# Shaping a nanobody against a Treponema single-stranded DNA-binding protein

The starting design is a nanobody that sits with all three CDR loops against strands of its target, a single-stranded DNA-binding protein from Treponema. Every structure and binding outcome described here comes from a computational prediction, and none is measured.

Target sequence: MNSITLHGKLVSDAQIFLVKTSAGEIPLVTFNAQDDGLPYQKSEPLIIEVHFLKAAASHIFDYLKKDKEIVVSGFLRQKKYETLENPNQERSKYYISAEYVTLCPKYTKMEEAK

Starting nanobody: QVQLVESGGGLVQPGGSLRLSCVASGFDAPGVLITRMGWFRQAPGKEREGLSLITMSINPTTSYSDSVKGRFTISRDNAKNTVYLQMNSLKPEDTAVYYCVADVLVEDPDFNYWGQGTQVTVSS

Predicted structure:
């Protein structure tokens, strides 16, 4: 069990799929998120794939364009793969299985009372 | 059983054309999603080279390596789980084994799948 929160921006426009499940079709939105780290850390940027498999994903898809600032909350997962050159060599990369994807407003205040 | 099957390879003269096909089967199960398909090649004594990818999303995008951009065109038929590579203006340097590849999302873990390859030979 783990939990991850990432604040970053989209590297490119998101993609949307319909996933067939035993219970029906669910939208899946995918994108690569870039986190440049904190200013004092002097680290390489983190680029990580995000998978958002929820009915709500379709509601935010149109906003998920290159450079859009977001916060992702979810779980870190690892996927494994093999290549023809090294058929028995385990390779892996990490992705975030997102529970929430929140669009970051820059200077928007909550004006719901108006 | 998940399989990728290439076809359409063969011998062609320089300047000629070929169309490769790749049919994906065994990916129809619930919770299995092909996210991208594409083509790689490997010439004798050389490293594997990525050629073209297409996303299997509702809003598809394509990409091409510089070595084939403008000559090769990737396309898909999602109803048949099939991807095509139209290869035009073929050169002897295009002689290689051509492989279909698919990125597949399953609940956990995800896997990349590769076909057996099809030989393309360009010679006078």
């Amino acid at each position: 069990m783990n939990s991850i929160t990432l604040h970053g921006k989209l590297v490119s426009d998101a993609q949307i799929f319909l996933v067939k499940t035993s219970a029906g079709e669910i939208p899946l939105v995918t994108f690569n998120a870039q986190d440049d780290g904190l200013p004092y850390q002097k680290s390489e940027p983190l680029i990580i794939e995000v998978h958002f498999l929820k009915a709500a994903a379709s509601h935010i898809f149109d906003y998920l364009k290159k450079d859009k600032e977001i916060v992702v909350s979810g779980f870190l997962r690892q996927k494994k793969y093999e290549t023809l050159e090294n058929p028995n060599q385990e390779r892996s990369k990490y992705y975030i299985s997102a529970e929430y994807v929140t669009l970051c407003p820059k200077y928007t205040k909550m004006e719901e009372a108006k | 059983q998940v399989q990728l099957v290439e076809s359409g390879g063969g011998l062609v003269q320089p300047g000629g054309s070929l169309r490769l096909s790749c049919v994906a089967s065994g990916f129809d199960a619930p919770g299995v999603l092909i996210t991208r398909m594409g083509w790689f090649r490997q010439a004798p004594g050389k490293e594997r080279e990525g050629l073209s990818l297409i996303t299997m999303s509702i809003n598809p995008t394509t990409s091409y390596s510089d070595s084939v951009k403008g000559r090769f065109t990737i396309s898909r038929d999602n109803a048949k789980n099939t991807v095509y590579l139209q290869m035009n203006s073929l050169k002897p340097e295009d002689t290689a084994v051509y492989y279909c590849v698919a990125d597949v999302l399953v609940e956990d873990p995800d896997f990349n799948y590769w076909g057996q390859g099809t030989q393309v030979t360009v010679s006078s």

Residues are numbered sequentially along each chain, without an antibody numbering scheme. In the binder's CDR1, P30 rests on target T21, G31 forms a backbone hydrogen bond with target K20, and L33 and T35 lean on target F17. In CDR2, T55, S57, I58 and N59 line the target from A14 to L18. In CDR3, N112 lies against target Y81.

Each trial makes one swap in the template, meaning the nanobody that leads the predictions at that point.

## CDR2 and CDR3 along the target's strands

What does S57→N do in CDR2? It brings a predicted loss. The serine hydrogen-bonds to target Q15 and nestles against Q15 and F17, whereas the asparagine variant cannot be placed reliably. Asparagine is also polar, so its extra size may be the difficulty.

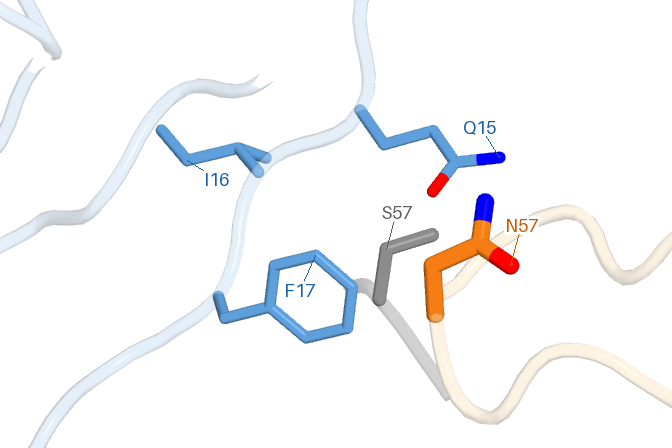
S57→N, with the old side chain in gray, the new one in orange and target Q15, I16 and F17 in blue. These views use one predicted model apiece and draw its polar contacts as dashes; the text goes by what most predictions agree on, which may be fewer bonds.

How does D110→L fare in CDR3? It is predicted to be neutral, and the template stays. The aspartate only grazes target K79 and K80. With leucine, the position bonds backbone to backbone with K80 and meets target Y81, while binder N59 reaches target F61. Added contacts need not mean a better prediction.

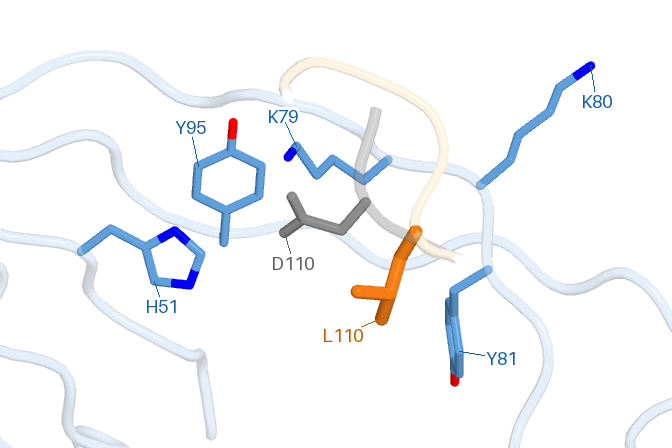
D110→L beside target K79, K80 and Y81.

What follows from I58→F in CDR2? The variant comes out level in the prediction and is not kept. Like isoleucine, phenylalanine forms a backbone bond with target I16 and covers I16 and L18, so this hydrophobic patch seems to tolerate a ring.

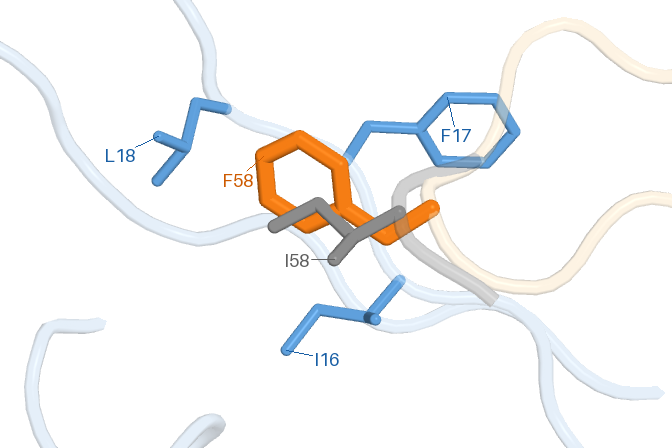
I58→F near target I16, F17 and L18.

Where does S57→G leave the design? It comes out behind in the prediction. Glycine lacks the hydroxyl that bonds to target Q15, and no dependable arrangement emerges. With both a larger and a smaller residue losing, serine appears to offer the polar group and the size this site needs.

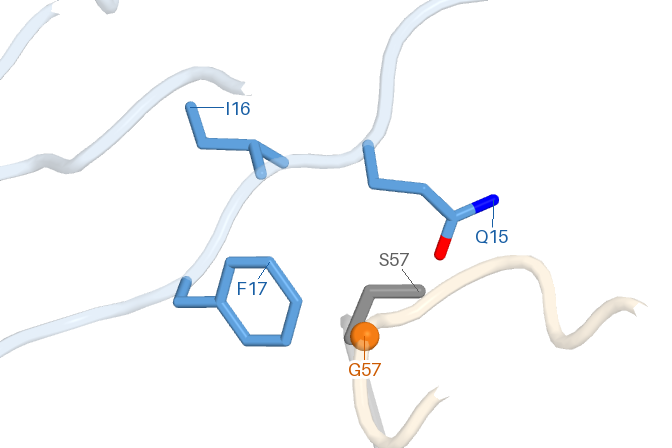
S57→G with target Q15, I16 and F17.

Does N112→Y in CDR3 make a difference? The prediction is essentially unchanged, so the starting design remains the template. Asparagine lies against target Y81 and tyrosine against target E82, apparently an even trade.

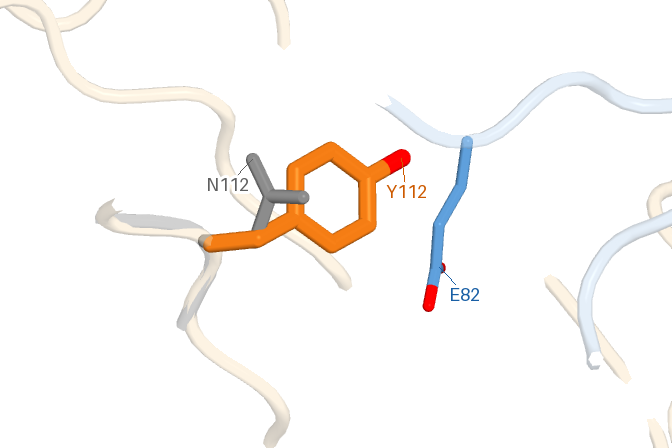
N112→Y near target E82, with the old binder laid onto the new pose.

## CDR3 near target E82 to L84

What is the effect of D103→T? It gives a predicted gain and enters the template. The aspartate has no consistent target contact, and threonine only brushes target L84. However, the nanobody shifts, and its N112 now hydrogen-bonds to the backbone of target E82 and rests on L84. The benefit may be indirect: removing a charge near a hydrophobic residue could let CDR3 settle differently.

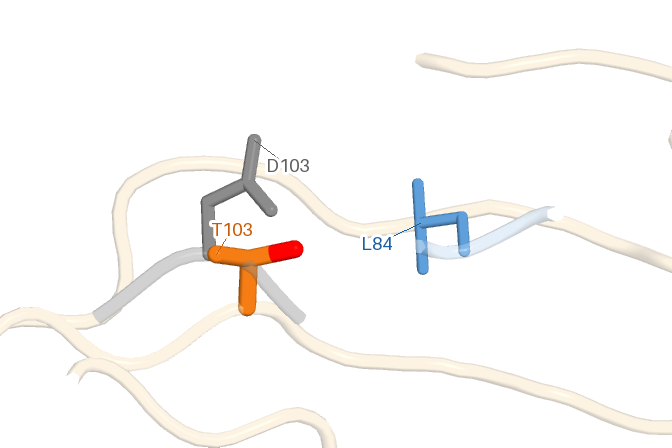
D103→T beside target L84.

How does this template respond to N112→W? The predicted loss is large. In the shifted pose, the asparagine side chain bonds to the backbone of target E82 and T83 and touches L84, while its own backbone bonds to E82. Bulky tryptophan cannot reproduce the amide's bonding pattern, which may be why the variant finds no convincing placement.

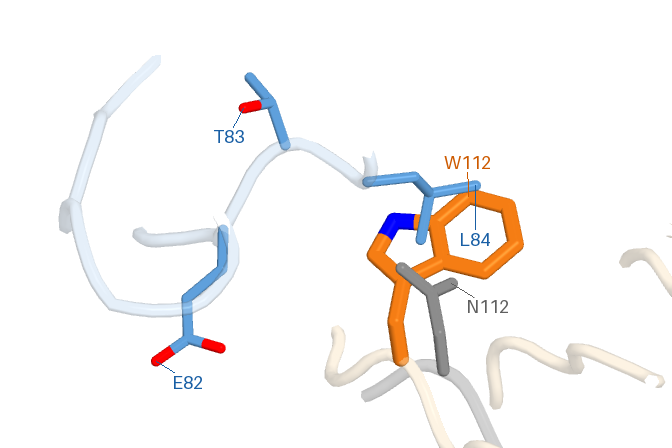
N112→W with target E82, T83 and L84.

And N112→Q? This variant is a poorer predicted binder. Glutamine contacts target T83 but loses the asparagine's hydrogen bonds, and binder P30 comes away from target T21. The amide is still present, so one extra methylene seems enough to put it out of register.

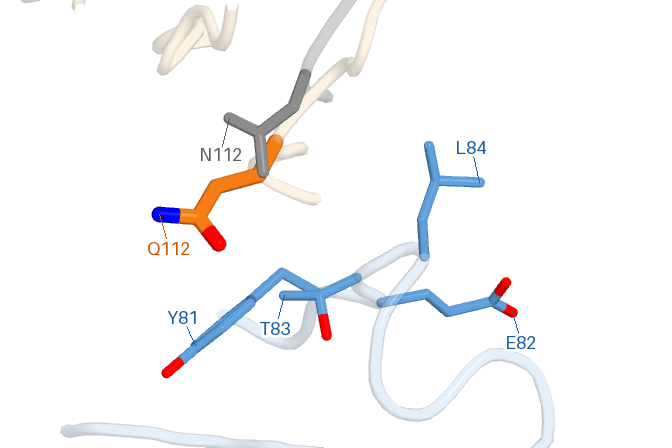
N112→Q alongside target Y81, E82, T83 and L84.

What comes of T103→W? The swap is predicted to be deleterious. Threonine skims target L84, and tryptophan makes only glancing contact with E82 and L84. Meanwhile, binder N112 trades its packing against L84 for E82, suggesting that the large ring disturbs a useful arrangement nearby.

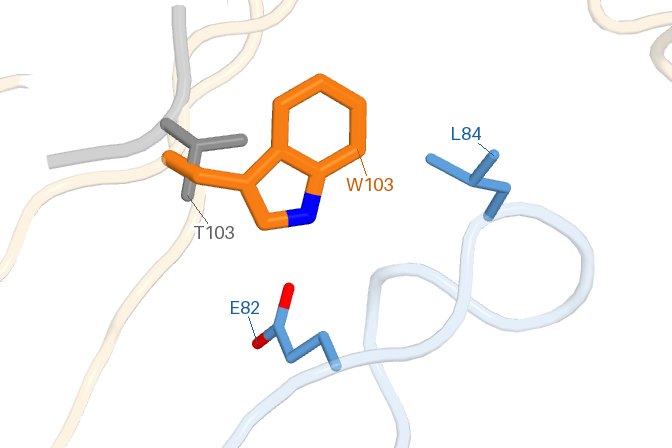
T103→W near target E82 and L84.

## The three loops around target F17 and L84

How does L33→M play out in CDR1? It falls behind in the prediction. Methionine keeps the leucine's contact with target F17 and adds V19, so the contacts do not explain the loss. Its more flexible chain may be costlier to hold in place.

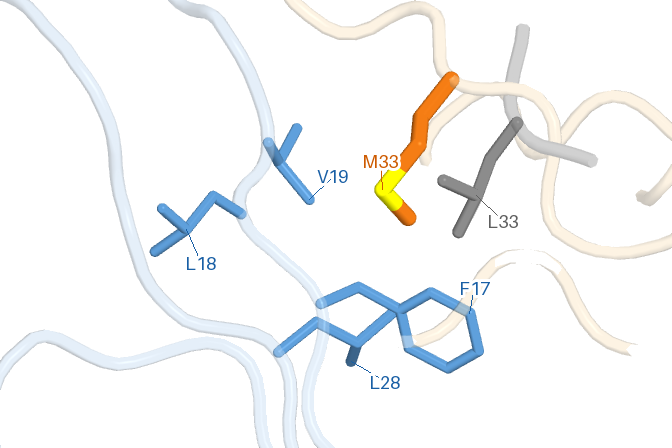
L33→M among target F17, L18, V19 and L28.

What does N112→Y do with binder T103 in place? It is predicted to be strongly deleterious. The asparagine's bonds to target E82 and T83 give way to an uncertain pose. The same swap is neutral in the starting design, where those bonds are absent, so a position's tolerance seems to depend on its current job.

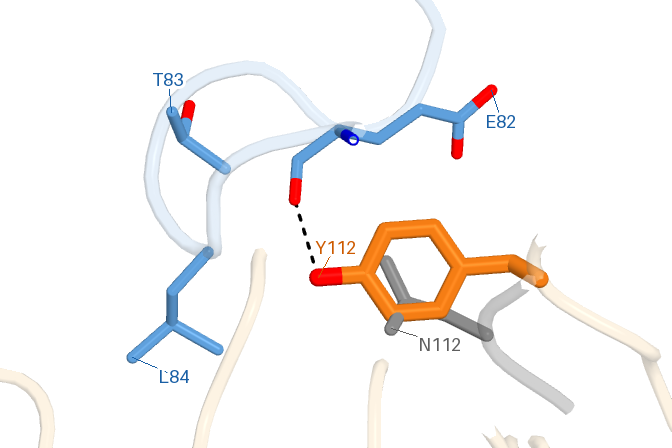
N112→Y with target E82, T83 and L84.

What about N59→S in CDR2? The variant comes out far behind in the prediction. Asparagine bonds to the backbone of target A14 and I16 and lies against Q15 and F61. With serine the complex is poorly defined, plausibly because a short hydroxyl side chain cannot bridge both backbone sites.

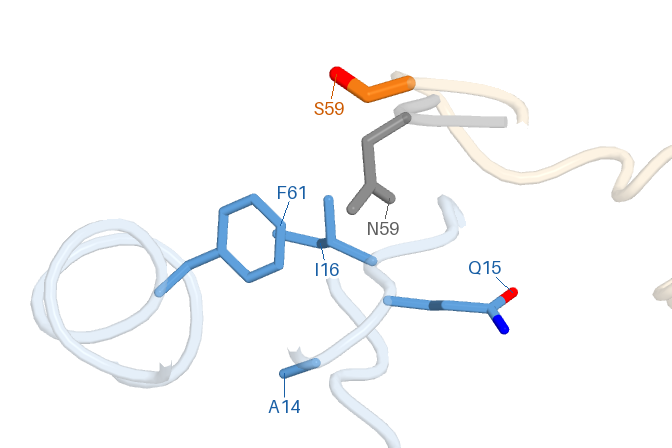
N59→S beside target A14, Q15, I16 and F61.

How does the design take R36→P in CDR1? The result is a predicted loss. Arginine lightly touches target L84, and proline makes no lasting contact. So faint a contact may not be the whole reason, since proline also restricts the backbone and removes its amide hydrogen.

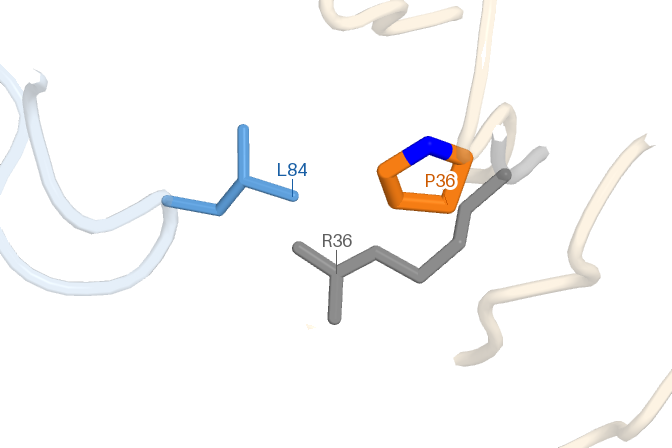
R36→P near target L84.

What happens with I34→E, also in CDR1? It makes a much poorer predicted binder. Isoleucine hardly reaches target F17, yet the glutamate variant has no trustworthy pose. Direct contacts explain little here, and the hydrophobic side chain may instead support the loop in a way a charged one cannot.

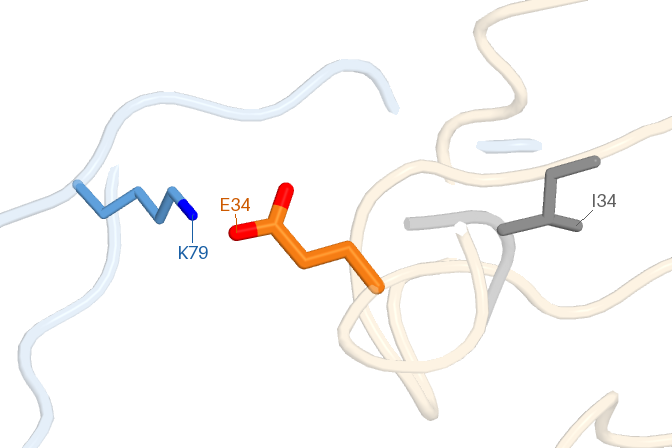
I34→E with target K79, the variant laid onto the earlier design's pose.

Where does I58→Y in CDR2 land? It ends up behind the template in the prediction. The backbone bond to target I16 and the contact with L18 survive, but packing against I16 is lost. Since phenylalanine is tolerated, though in an earlier template, tyrosine's hydroxyl is a likelier cause than its ring.

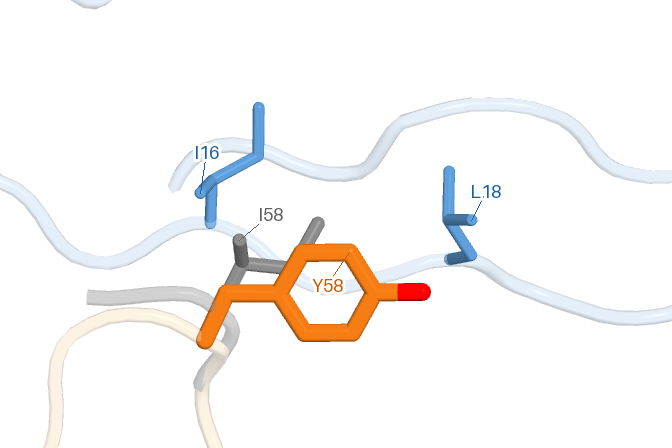
I58→Y beside target I16 and L18.

## CDR3 beside target K80

What does P109→T change? It is predicted to be beneficial and is carried forward. Both residues rest on target K80, but binder D108 gains a backbone bond with K80 and a hydrogen bond to target Y95, while binder D110 loses its packing against target K79. Releasing proline's constraint probably helps the loop align with the target strand.

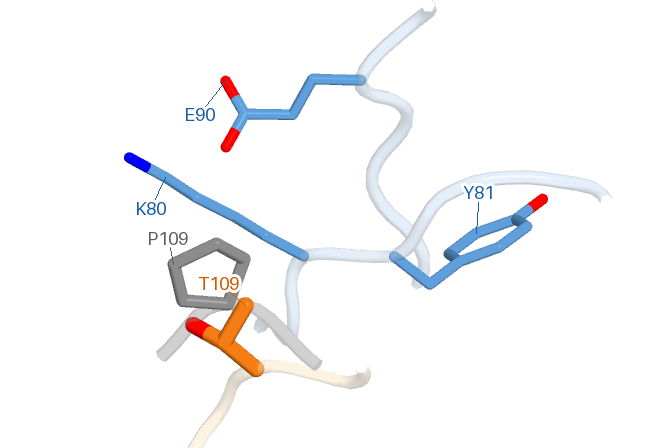
P109→T with target K80, Y81 and E90.

## CDR2 along target Q15 to L18

How does I58→L compare? It comes out ahead in the prediction and joins the template. Leucine keeps the backbone bond to target I16 and touches the same I16 and L18. Those contacts do not account for the gain, though branching farther from the backbone may give a more comfortable fit.

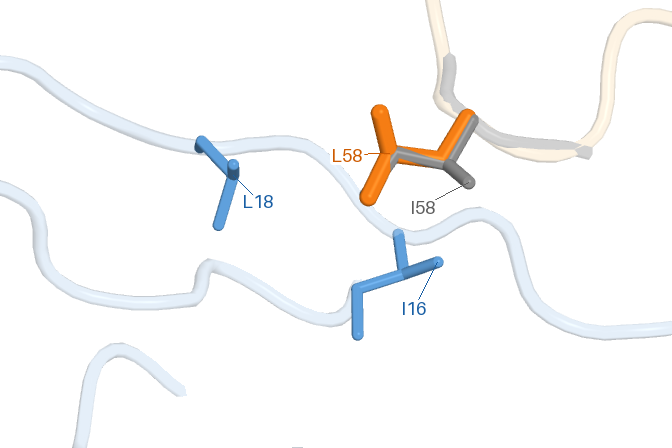
I58→L against target I16 and L18.

What results from S57→M? There is a large predicted loss. Methionine cannot replace the serine's hydrogen bond to target Q15 and may crowd Q15 and F17. As with asparagine and glycine, the nanobody's position is left unresolved.

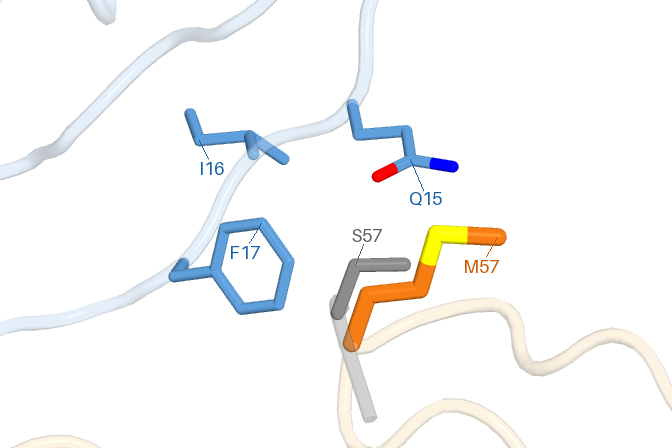
S57→M near target Q15, I16 and F17.

## The interface as a whole

The best design overall carries I58→L, D103→T and P109→T. It is a far better predicted binder than the start, and its interface is modelled with confidence.

Final nanobody: QVQLVESGGGLVQPGGSLRLSCVASGFDAPGVLITRMGWFRQAPGKEREGLSLITMSLNPTTSYSDSVKGRFTISRDNAKNTVYLQMNSLKPEDTAVYYCVATVLVEDTDFNYWGQGTQVTVSS

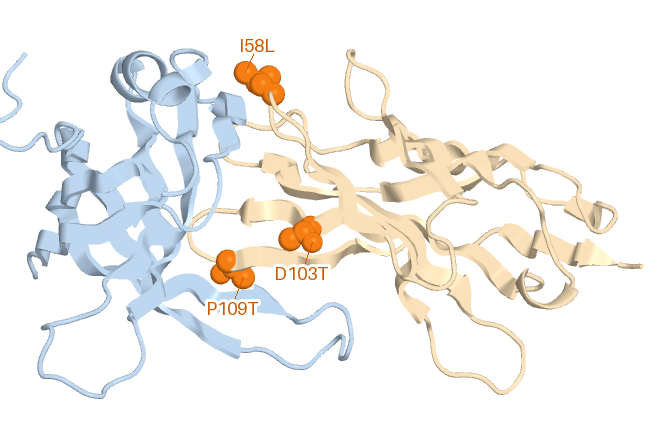
The final complex, with the target in pale blue, the binder in pale orange and the side chains that differ from the start as orange spheres.

The predictions favor a binder that hydrogen-bonds to two stretches of target backbone. Along target A14 to K20, binder G31 and L58 pair backbone to backbone, while L33 and T35 cover target F17. The preferred binder side chains here are serine at 57 for target Q15, asparagine at 59 for the neighboring backbone, and leucine at 33 and 58 for hydrophobic contact.

Along target K80 to E82, the predictions favor threonine over proline at binder position 109, small uncharged threonine at 103 and, with it, asparagine at 112. In the final model, binder D108 and D110 both bond to the backbone of target K80 and form salt bridges with target R77 and K79, respectively. Target L84 is surrounded by binder R36, L53 and N112 and the framework residues F40, R48 and W114, although no trial tests the framework's contribution.

The predictions argue against resizing the binder's closely fitted polar residues S57, N59 and N112, and against methionine at 33, glutamate at 34, proline at 36, tyrosine at 58 or tryptophan at 103. On this target they favor precise fit and backbone bonding over added bulk.